# Sequence variants of a minibinder against a Paenibacillus DUF429 protein

Our target was a DUF429 domain-containing protein from Paenibacillus, and the site was a surface formed by helices and loops.

The target sequence: MTIQSFVGIDGCKAGWMTVILSTEGNWTAKVYKELSELWRDYGDAKLLLIDMPIGLPSCMTAVRSCDLEARQLLQPKRASSIFSAPIRELLDVSSYSDANALSKQLTSRGLSKQAWFIIPKIRELDQLLQISPIAPKKLRESHPELCFTTLSGAPMLHNKQTEAGYEERIELLELLYPKARTIVQHTLAAYPRKAVARDDIVDALVLAISALLSRGNILTVPFIMERDETGLPMQITYPPKSLAE

The starting binder, 93 residues long: VNLDDVALIQAVLDVAGIDESVEAYLDAHFAEEFAEELLSGKKSKEAIKREVFFVLGIRPEEAEALDAAIEERYEERKARRESGEEEDEEEEQ

In silico complex, binder last:
Amino acid sequence: MTIQSFVGIDGCKAGWMTVILSTEGNWTAKVYKELSELWRDYGDAKLLLIDMPIGLPSCMTAVRSCDLEARQLLQPKRASSIFSAPIRELLDVSSYSDANALSKQLTSRGLSKQAWFIIPKIRELDQLLQISPIAPKKLRESHPELCFTTLSGAPMLHNKQTEAGYEERIELLELLYPKARTIVQHTLAAYPRKAVARDDIVDALVLAISALLSRGNILTVPFIMERDETGLPMQITYPPKSLAE
Amino acid sequence: VNLDDVALIQAVLDVAGIDESVEAYLDAHFAEEFAEELLSGKKSKEAIKREVFFVLGIRPEEAEALDAAIEERYEERKARRESGEEEDEEEEQ
Repeated sequence: MTIQSFVGIDGCKAGWMTVILSTEGNWTAKVYKELSELWRDYGDAKLLLIDMPIGLPSCMTAVRSCDLEARQLLQPKRASSIFSAPIRELLDVSSYSDANALSKQLTSRGLSKQAWFIIPKIRELDQLLQISPIAPKKLRESHPELCFTTLSGAPMLHNKQTEAGYEERIELLELLYPKARTIVQHTLAAYPRKAVARDDIVDALVLAISALLSRGNILTVPFIMERDETGLPMQITYPPKSLAE
Repeated sequence: VNLDDVALIQAVLDVAGIDESVEAYLDAHFAEEFAEELLSGKKSKEAIKREVFFVLGIRPEEAEALDAAIEERYEERKARRESGEEEDEEEEQ
């Protein structure tokens, strides 16, 4: 069998926290400053899962069905971890004040500051997806909390930023991938915490493990693909329940 | 800030099992001025619940099943605040 790579990607302050798992059992964990560099190195991976919106709503649709359905799968405890993707019209706005005003004008909803802070990464991802016809086929939106839910059979009990939340998640990942704790510890030693938080690493890791375990059988919400105005899929992917329970 | 609106949103979060404060929840999911509108006393209970249900992924038909539990929690919090001014001063601990 050809050696295949499976990639999990989460945003972090320094850029993109990335975990790569190969079918021979090798792993790499590193931060890419720019998504284009990550794509250059791993664009031939079998599957890349990224915790960032692909396919954006417009003022006419305002809300993606995938966001609503993901929240339903995460209720009650983790549903609020799904943030609504901003509308495409906001990508080129240069200030929070203008973006918030435009969002309110076009959708009757303002833009949270948390959503504003991720817009630069959404823009970076969208630019890659618009110029590469292959990228949308391999680089798929996913959500760490949804992956944890499907792999364990229930939403995580504890907030990921607590010590109990970390232990809950890393214990599950160790059952699925014995080197999980080693990967997190090695990465924490390699980067300052101001550049990469522990939960950024855990989130990238669950996405990489989900990609690996999917074995080409990734599930989606919604089941029937919807597309944004540029033709990009508006879906969130997650692994099938492939482990014993 | 209308304290009844705060109590309502907290009741929804309690019933949903969400352990975030109302302030953290609204800051994460809404623009500041829209969050202020939700707490202004100017929106109906149903309008406020609709916005919170949307973020939680609770469909309208599911929301009906939760209304009684939410109302019980809401009335409990409202009654405690109105009769127990001492509890509002507990920050002296």

The site took in much of target residues 71–83, several between 96 and 114, and loop residues 157–159. Every structure and every shift in binding came from computation, not measurement. In each trial, a script made substitutions in the best binder so far, which we'll call the parent sequence.

## Trial 1: I18Y/A31T

Both substitutions fell in binder loops. The starting design had no reliable placement on the target, so the original contacts were unknown. The variant was predicted to be a worse binder than the parent sequence and was dropped. It could not be placed reliably either, leaving the loss unexplained.

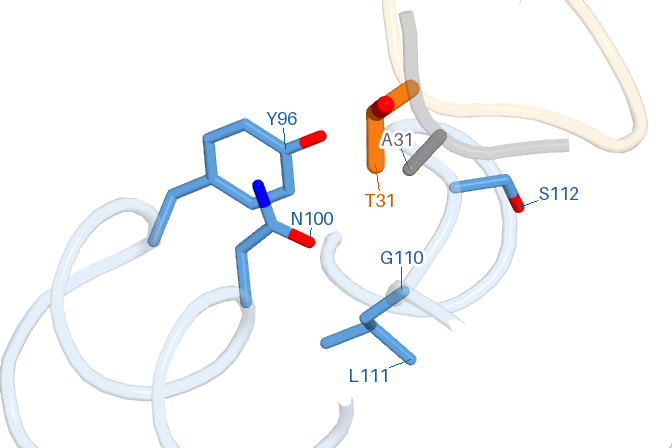
A31T near target Y96, N100 and G110, with the old side chain gray, the new one orange and target residues blue. The close-ups each come from a single predicted structure, whose polar contacts are dashed; the text goes by what most predictions agree on, which may be fewer bonds.

## Trial 2: F54R/V55M

These hydrophobic neighbours in binder helix 4 had no known partners. Predicted binding after F54R/V55M was reduced, and the parent sequence stayed. Arginine brought charge and methionine flexibility, but without a trustworthy complex we can't say whether either mattered.

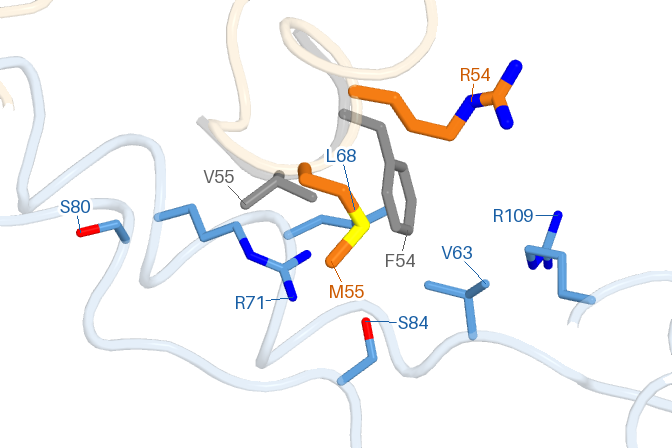
F54R/V55M with target V63, R71, S80 and R109.

## Trial 3: A28Y/F54I

This pair added a ring to binder helix 2 and removed one from helix 4, at positions whose contacts were unknown. The takeaway was that modelled binding deteriorated, so neither was kept. The variant's position was too uncertain to suggest why.

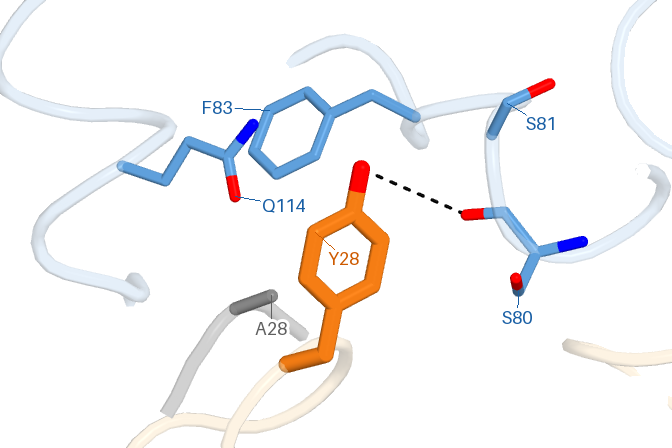
A28Y with target S80, S81, F83 and Q114.

## Trial 4: E51W/G57I

Binder E51 sat in helix 4 and G57 in a loop, neither with established contacts. The variant was computed to bind less well than the parent sequence and was set aside. Replacing glycine may have restricted the loop, though no dependable complex supported that idea.

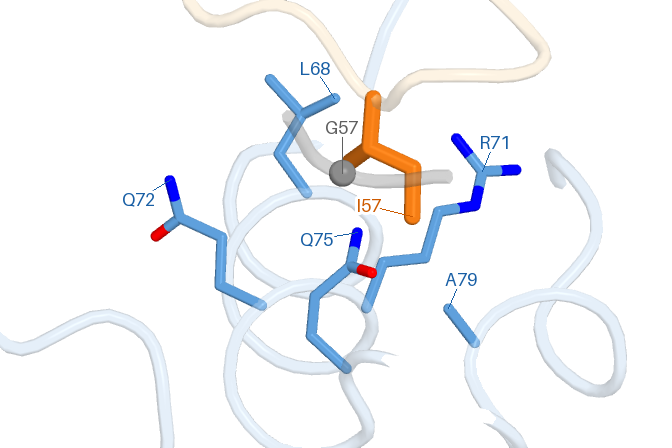
G57I with target R71, Q72 and Q75.

## Trial 5: H29F/L56P

What binder H29 in helix 2 and L56 in helix 4 touched was likewise unclear. After these substitutions, predicted binding fell, and the parent sequence remained. The placement stayed uncertain, although proline, which lacks a backbone amide hydrogen, might have disturbed helix 4.

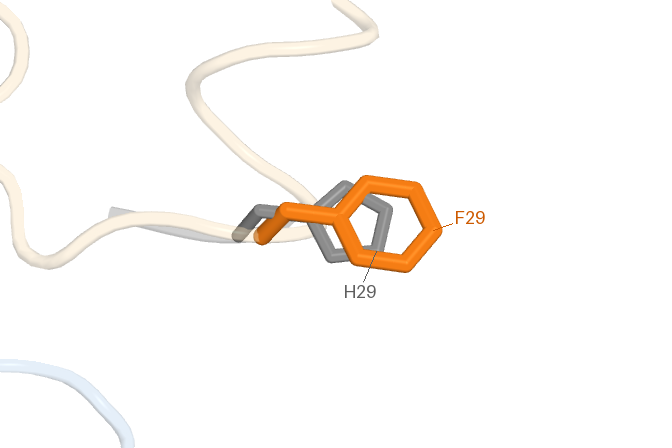
H29F, with the old binder laid onto the new pose and no target residue close enough to draw.

## Trial 6: E33P/E62M

Two binder glutamates with unknown partners were replaced, in helices 3 and 5. The upshot was weaker expected binding, so both glutamates stayed. No credible contacts emerged to explain the result.

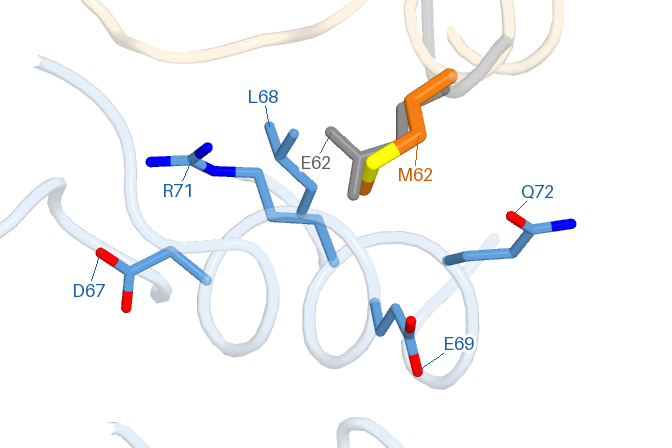
E62M with target D67, R71 and Q72, the old binder laid onto the new pose.

## Trial 7: A31N/I58T

Two nonpolar binder loop residues, their contacts undetermined, became polar. This variant was modelled as a poorer binder than the parent sequence and was discarded. Again, no settled binding position offered a reason.

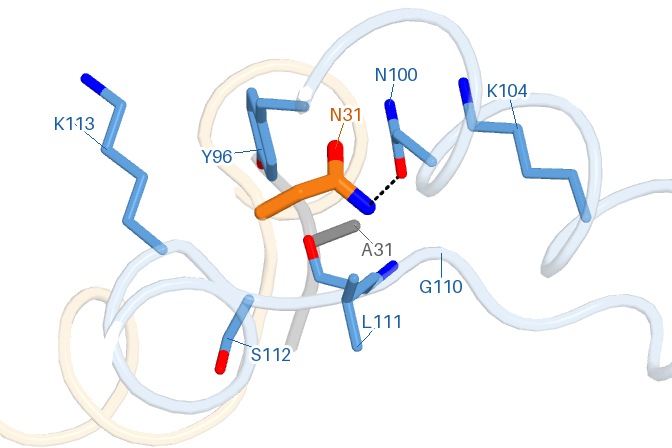
A31N with target Y96, N100, G110 and K113.

## Trial 8: A16Q/E33V

Binder A16 lay in helix 1 and E33 in helix 3, with no partners we could assign. Predicted binding after A16Q/E33V declined, and the parent sequence was retained. The complex remained too doubtful to interpret.

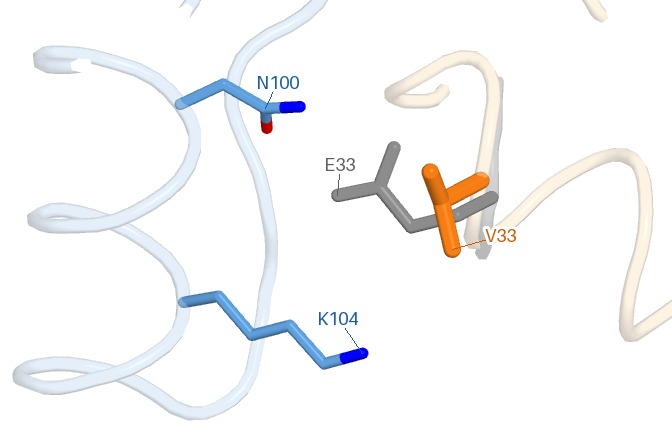
E33V with target N100 and K104.

## Trial 9: E33D/F34E

These adjacent residues in binder helix 3 also had no assignable partners. The takeaway was that predicted binding improved greatly, and the variant became the parent sequence.

Now we had a defined complex. Binder D33 formed a hydrogen bond with target N100 and a salt bridge with K104, while binder E34 hydrogen-bonded to the backbone of target G110. The shorter acid at 33 may have fitted its partners better, and glutamate at 34 could accept a hydrogen bond that phenylalanine could not. They arrived together, so neither gets sole credit.

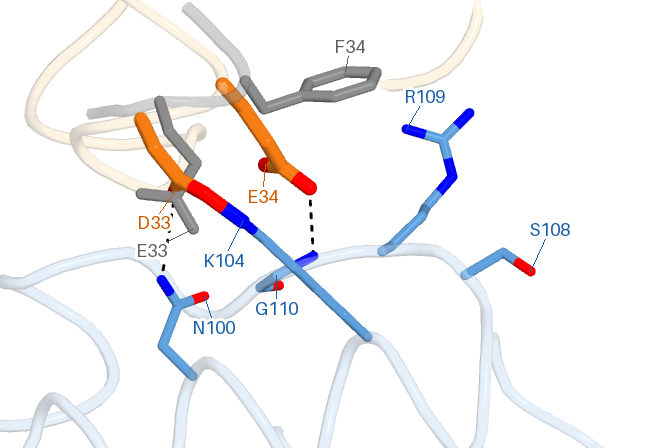
E33D/F34E with target N100, K104, R109 and G110.

## Trial 10: E32D/D33A

In helix 3, binder E32 rested against target Y96 and K113, with a backbone hydrogen bond to Y96, and binder D33 engaged target N100 and K104. The variant was predicted to be a far worse binder than the parent sequence and was dropped.

It no longer had a reliable placement. Alanine could not make aspartate's polar contacts, a plausible cause, but shortening residue 32 may also have contributed.

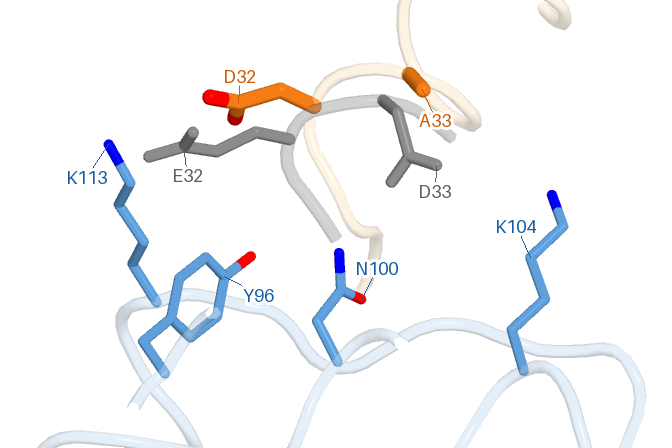
E32D/D33A with target Y96, N100, K104 and K113.

## Trial 11: Y25F/F54Q

Binder Y25, in helix 2, made no consistent target contact, whereas F54, in helix 4, lay against target V63 and R109. Computed binding after Y25F/F54Q improved, and both substitutions were carried forward.

Neither new residue held a steady contact. Elsewhere, though, binder D19 met target N159 and hydrogen-bonded to its backbone, and binder E20 gained a hydrogen bond to target S80. The benefit was perhaps indirect, through a change in how the binder sat.

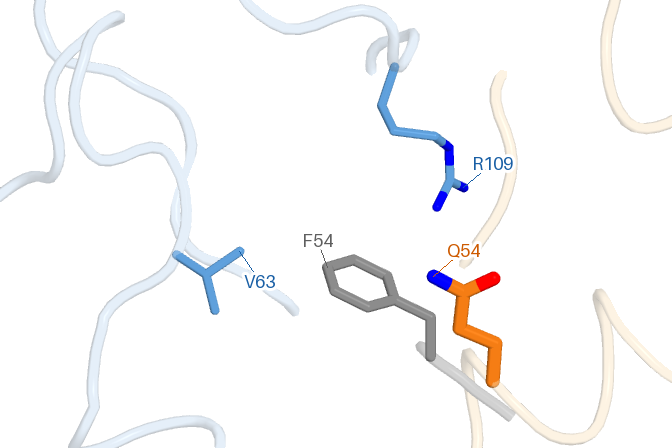
F54Q with target V63 and R109.

## Trial 12: H29P/L56F

Binder H29, in helix 2, nestled against target S80 and F83, hydrogen-bonding to the S80 backbone and, through its own backbone, to R109. Binder L56, in helix 4, also touched target S80 and made a backbone hydrogen bond to Q75. The upshot was that modelled binding deteriorated sharply, so the parent sequence stayed.

Binder P29 only grazed target R109 and S112, and F56 only brushed target R71, Q75, P76 and A79. Binder D19 and E20 lost their recent contacts, although E32 gained a salt bridge with target K113. Proline may have distorted helix 2, or phenylalanine may have fitted poorly beside target S80.

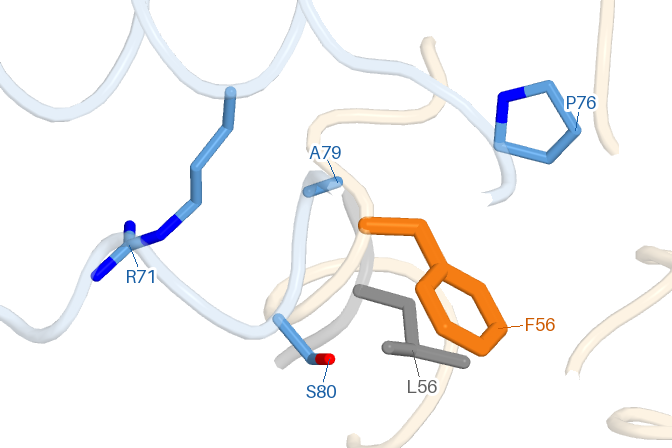
L56F with target R71, P76, A79 and S80.

## Trial 13: F30I/A31S

In the binder loop after helix 2, F30 skimmed target R109, S112 and K113, and A31 sat against target G110. The variant was predicted to be about as good a binder as the parent sequence, which was retained.

Binder I30 lightly touched target S112 and K113, and binder S31 contacted target G110 and L111. The salt bridge from binder E32 to target K113 appeared again. Apparently another hydrophobic residue at 30 and another small one at 31 were tolerated.

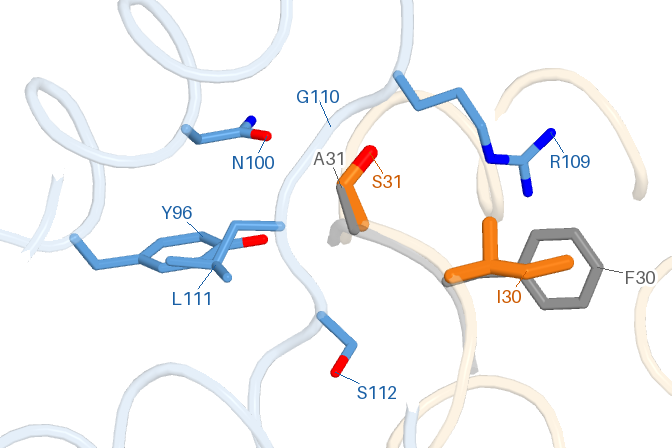
F30I/A31S with target R109, G110, L111 and S112.

## Trial 14: A16L/E62R

Binder A16, in helix 1, just reached target P76, while E62, in helix 5, had no lasting contact. Expected binding after A16L/E62R rose, and this became the parent sequence.

Binder L16 now packed against target P76, binder R62 grazed the same proline, and binder E32 formed its salt bridge with target K113. Leucine plausibly covered the nonpolar ring better than alanine, though the charge reversal at 62 may have helped too.

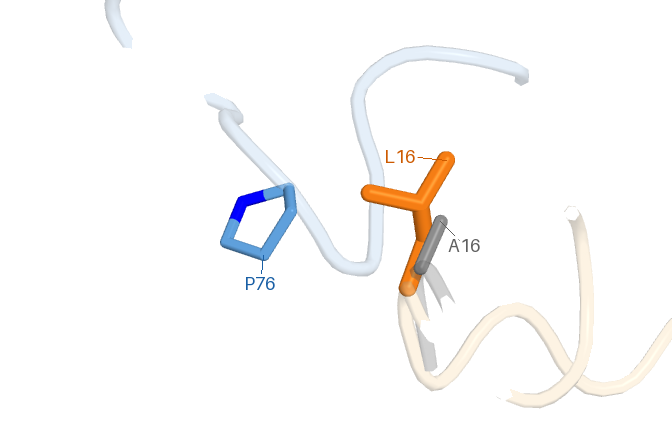
A16L with target P76.

## Trial 15: F30D/E32D

Binder loop residue F30 still skimmed target R109, S112 and K113, and E32, in helix 3, held target Y96 and K113. The takeaway was that predicted binding weakened greatly, and the variant was discarded.

Binder D30 made only glancing contact with target S112 and K113. Binder D32 kept the hydrogen bond and salt bridge but stopped packing against target K113. Backbone hydrogen bonds from binder D27 to target K113 and binder H29 to target R109 disappeared, as did a salt bridge between binder E34 and target R109, though binder L56 gained contact with target A79. An extra acid in an already acidic stretch, or the shorter reach at 32, may have shifted the whole segment.

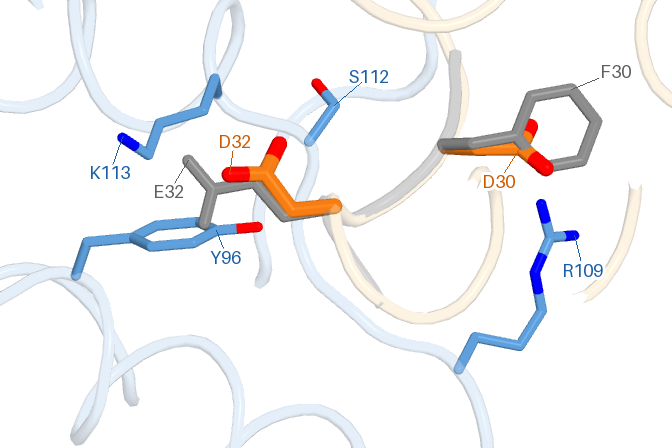
F30D/E32D with target Y96, R109, S112 and K113.

## Trial 16: F30I/V55L

Binder F30 had those same light contacts, and V55, in helix 4, made a backbone hydrogen bond to target R71. The variant was computed to bind about as well as the parent sequence, which stayed.

Binder I30 kept the light contacts, and L55 brushed target R71 and R109. Target R109 gained a salt bridge with binder E51 but lost its hydrogen bond with binder H29, so the changes may have offset each other.

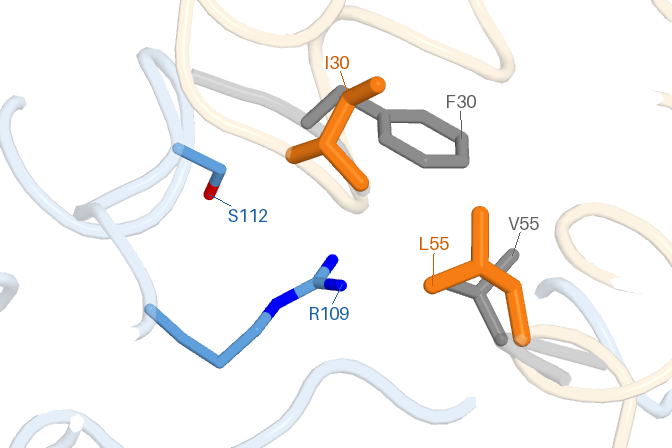
F30I/V55L with target R109 and S112.

## What the target asked of a binder

The best design came from trial 14. It carried A16L/Y25F/E33D/F34E/F54Q/E62R and was predicted to bind far better than the start, with a confidently modelled interface.

Its sequence: VNLDDVALIQAVLDVLGIDESVEAFLDAHFAEDEAEELLSGKKSKEAIKREVFQVLGIRPERAEALDAAIEERYEERKARRESGEEEDEEEEQ

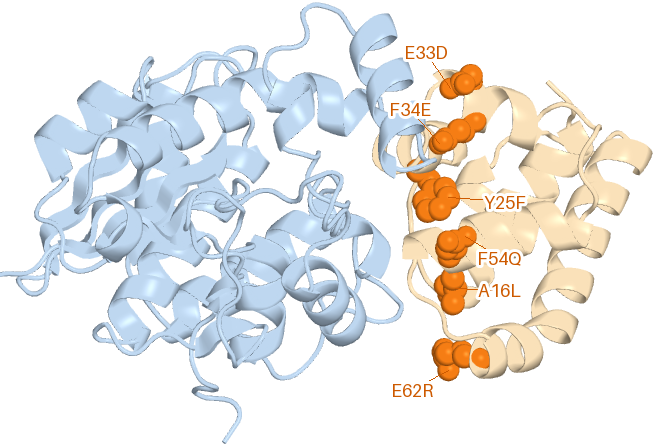
The final complex, with the target pale blue, the binder pale orange and side chains that differ from the start as orange spheres.

So what did the predictions favor? First came an acidic run in binder helix 3: glutamate at 32 for target Y96 and K113, aspartate at 33 for N100 and K104, and glutamate at 34 for R109 and G110. They also favored binder H29 and L56 around target S80, and leucine at binder position 16 against target P76. Binder D19 and E20 added polar contacts with target R78, N159 and S80, while binder residues 27–28 and 55–57 supplied backbone hydrogen bonds.

The predictions tolerated phenylalanine or isoleucine at binder position 30, and alanine or serine at 31. They disfavored variants that put proline in a helix, shortened E32, removed the acid at 33, added one at 30 or enlarged L56. Because every substitution came with a partner, each preference for a single position remains an inference.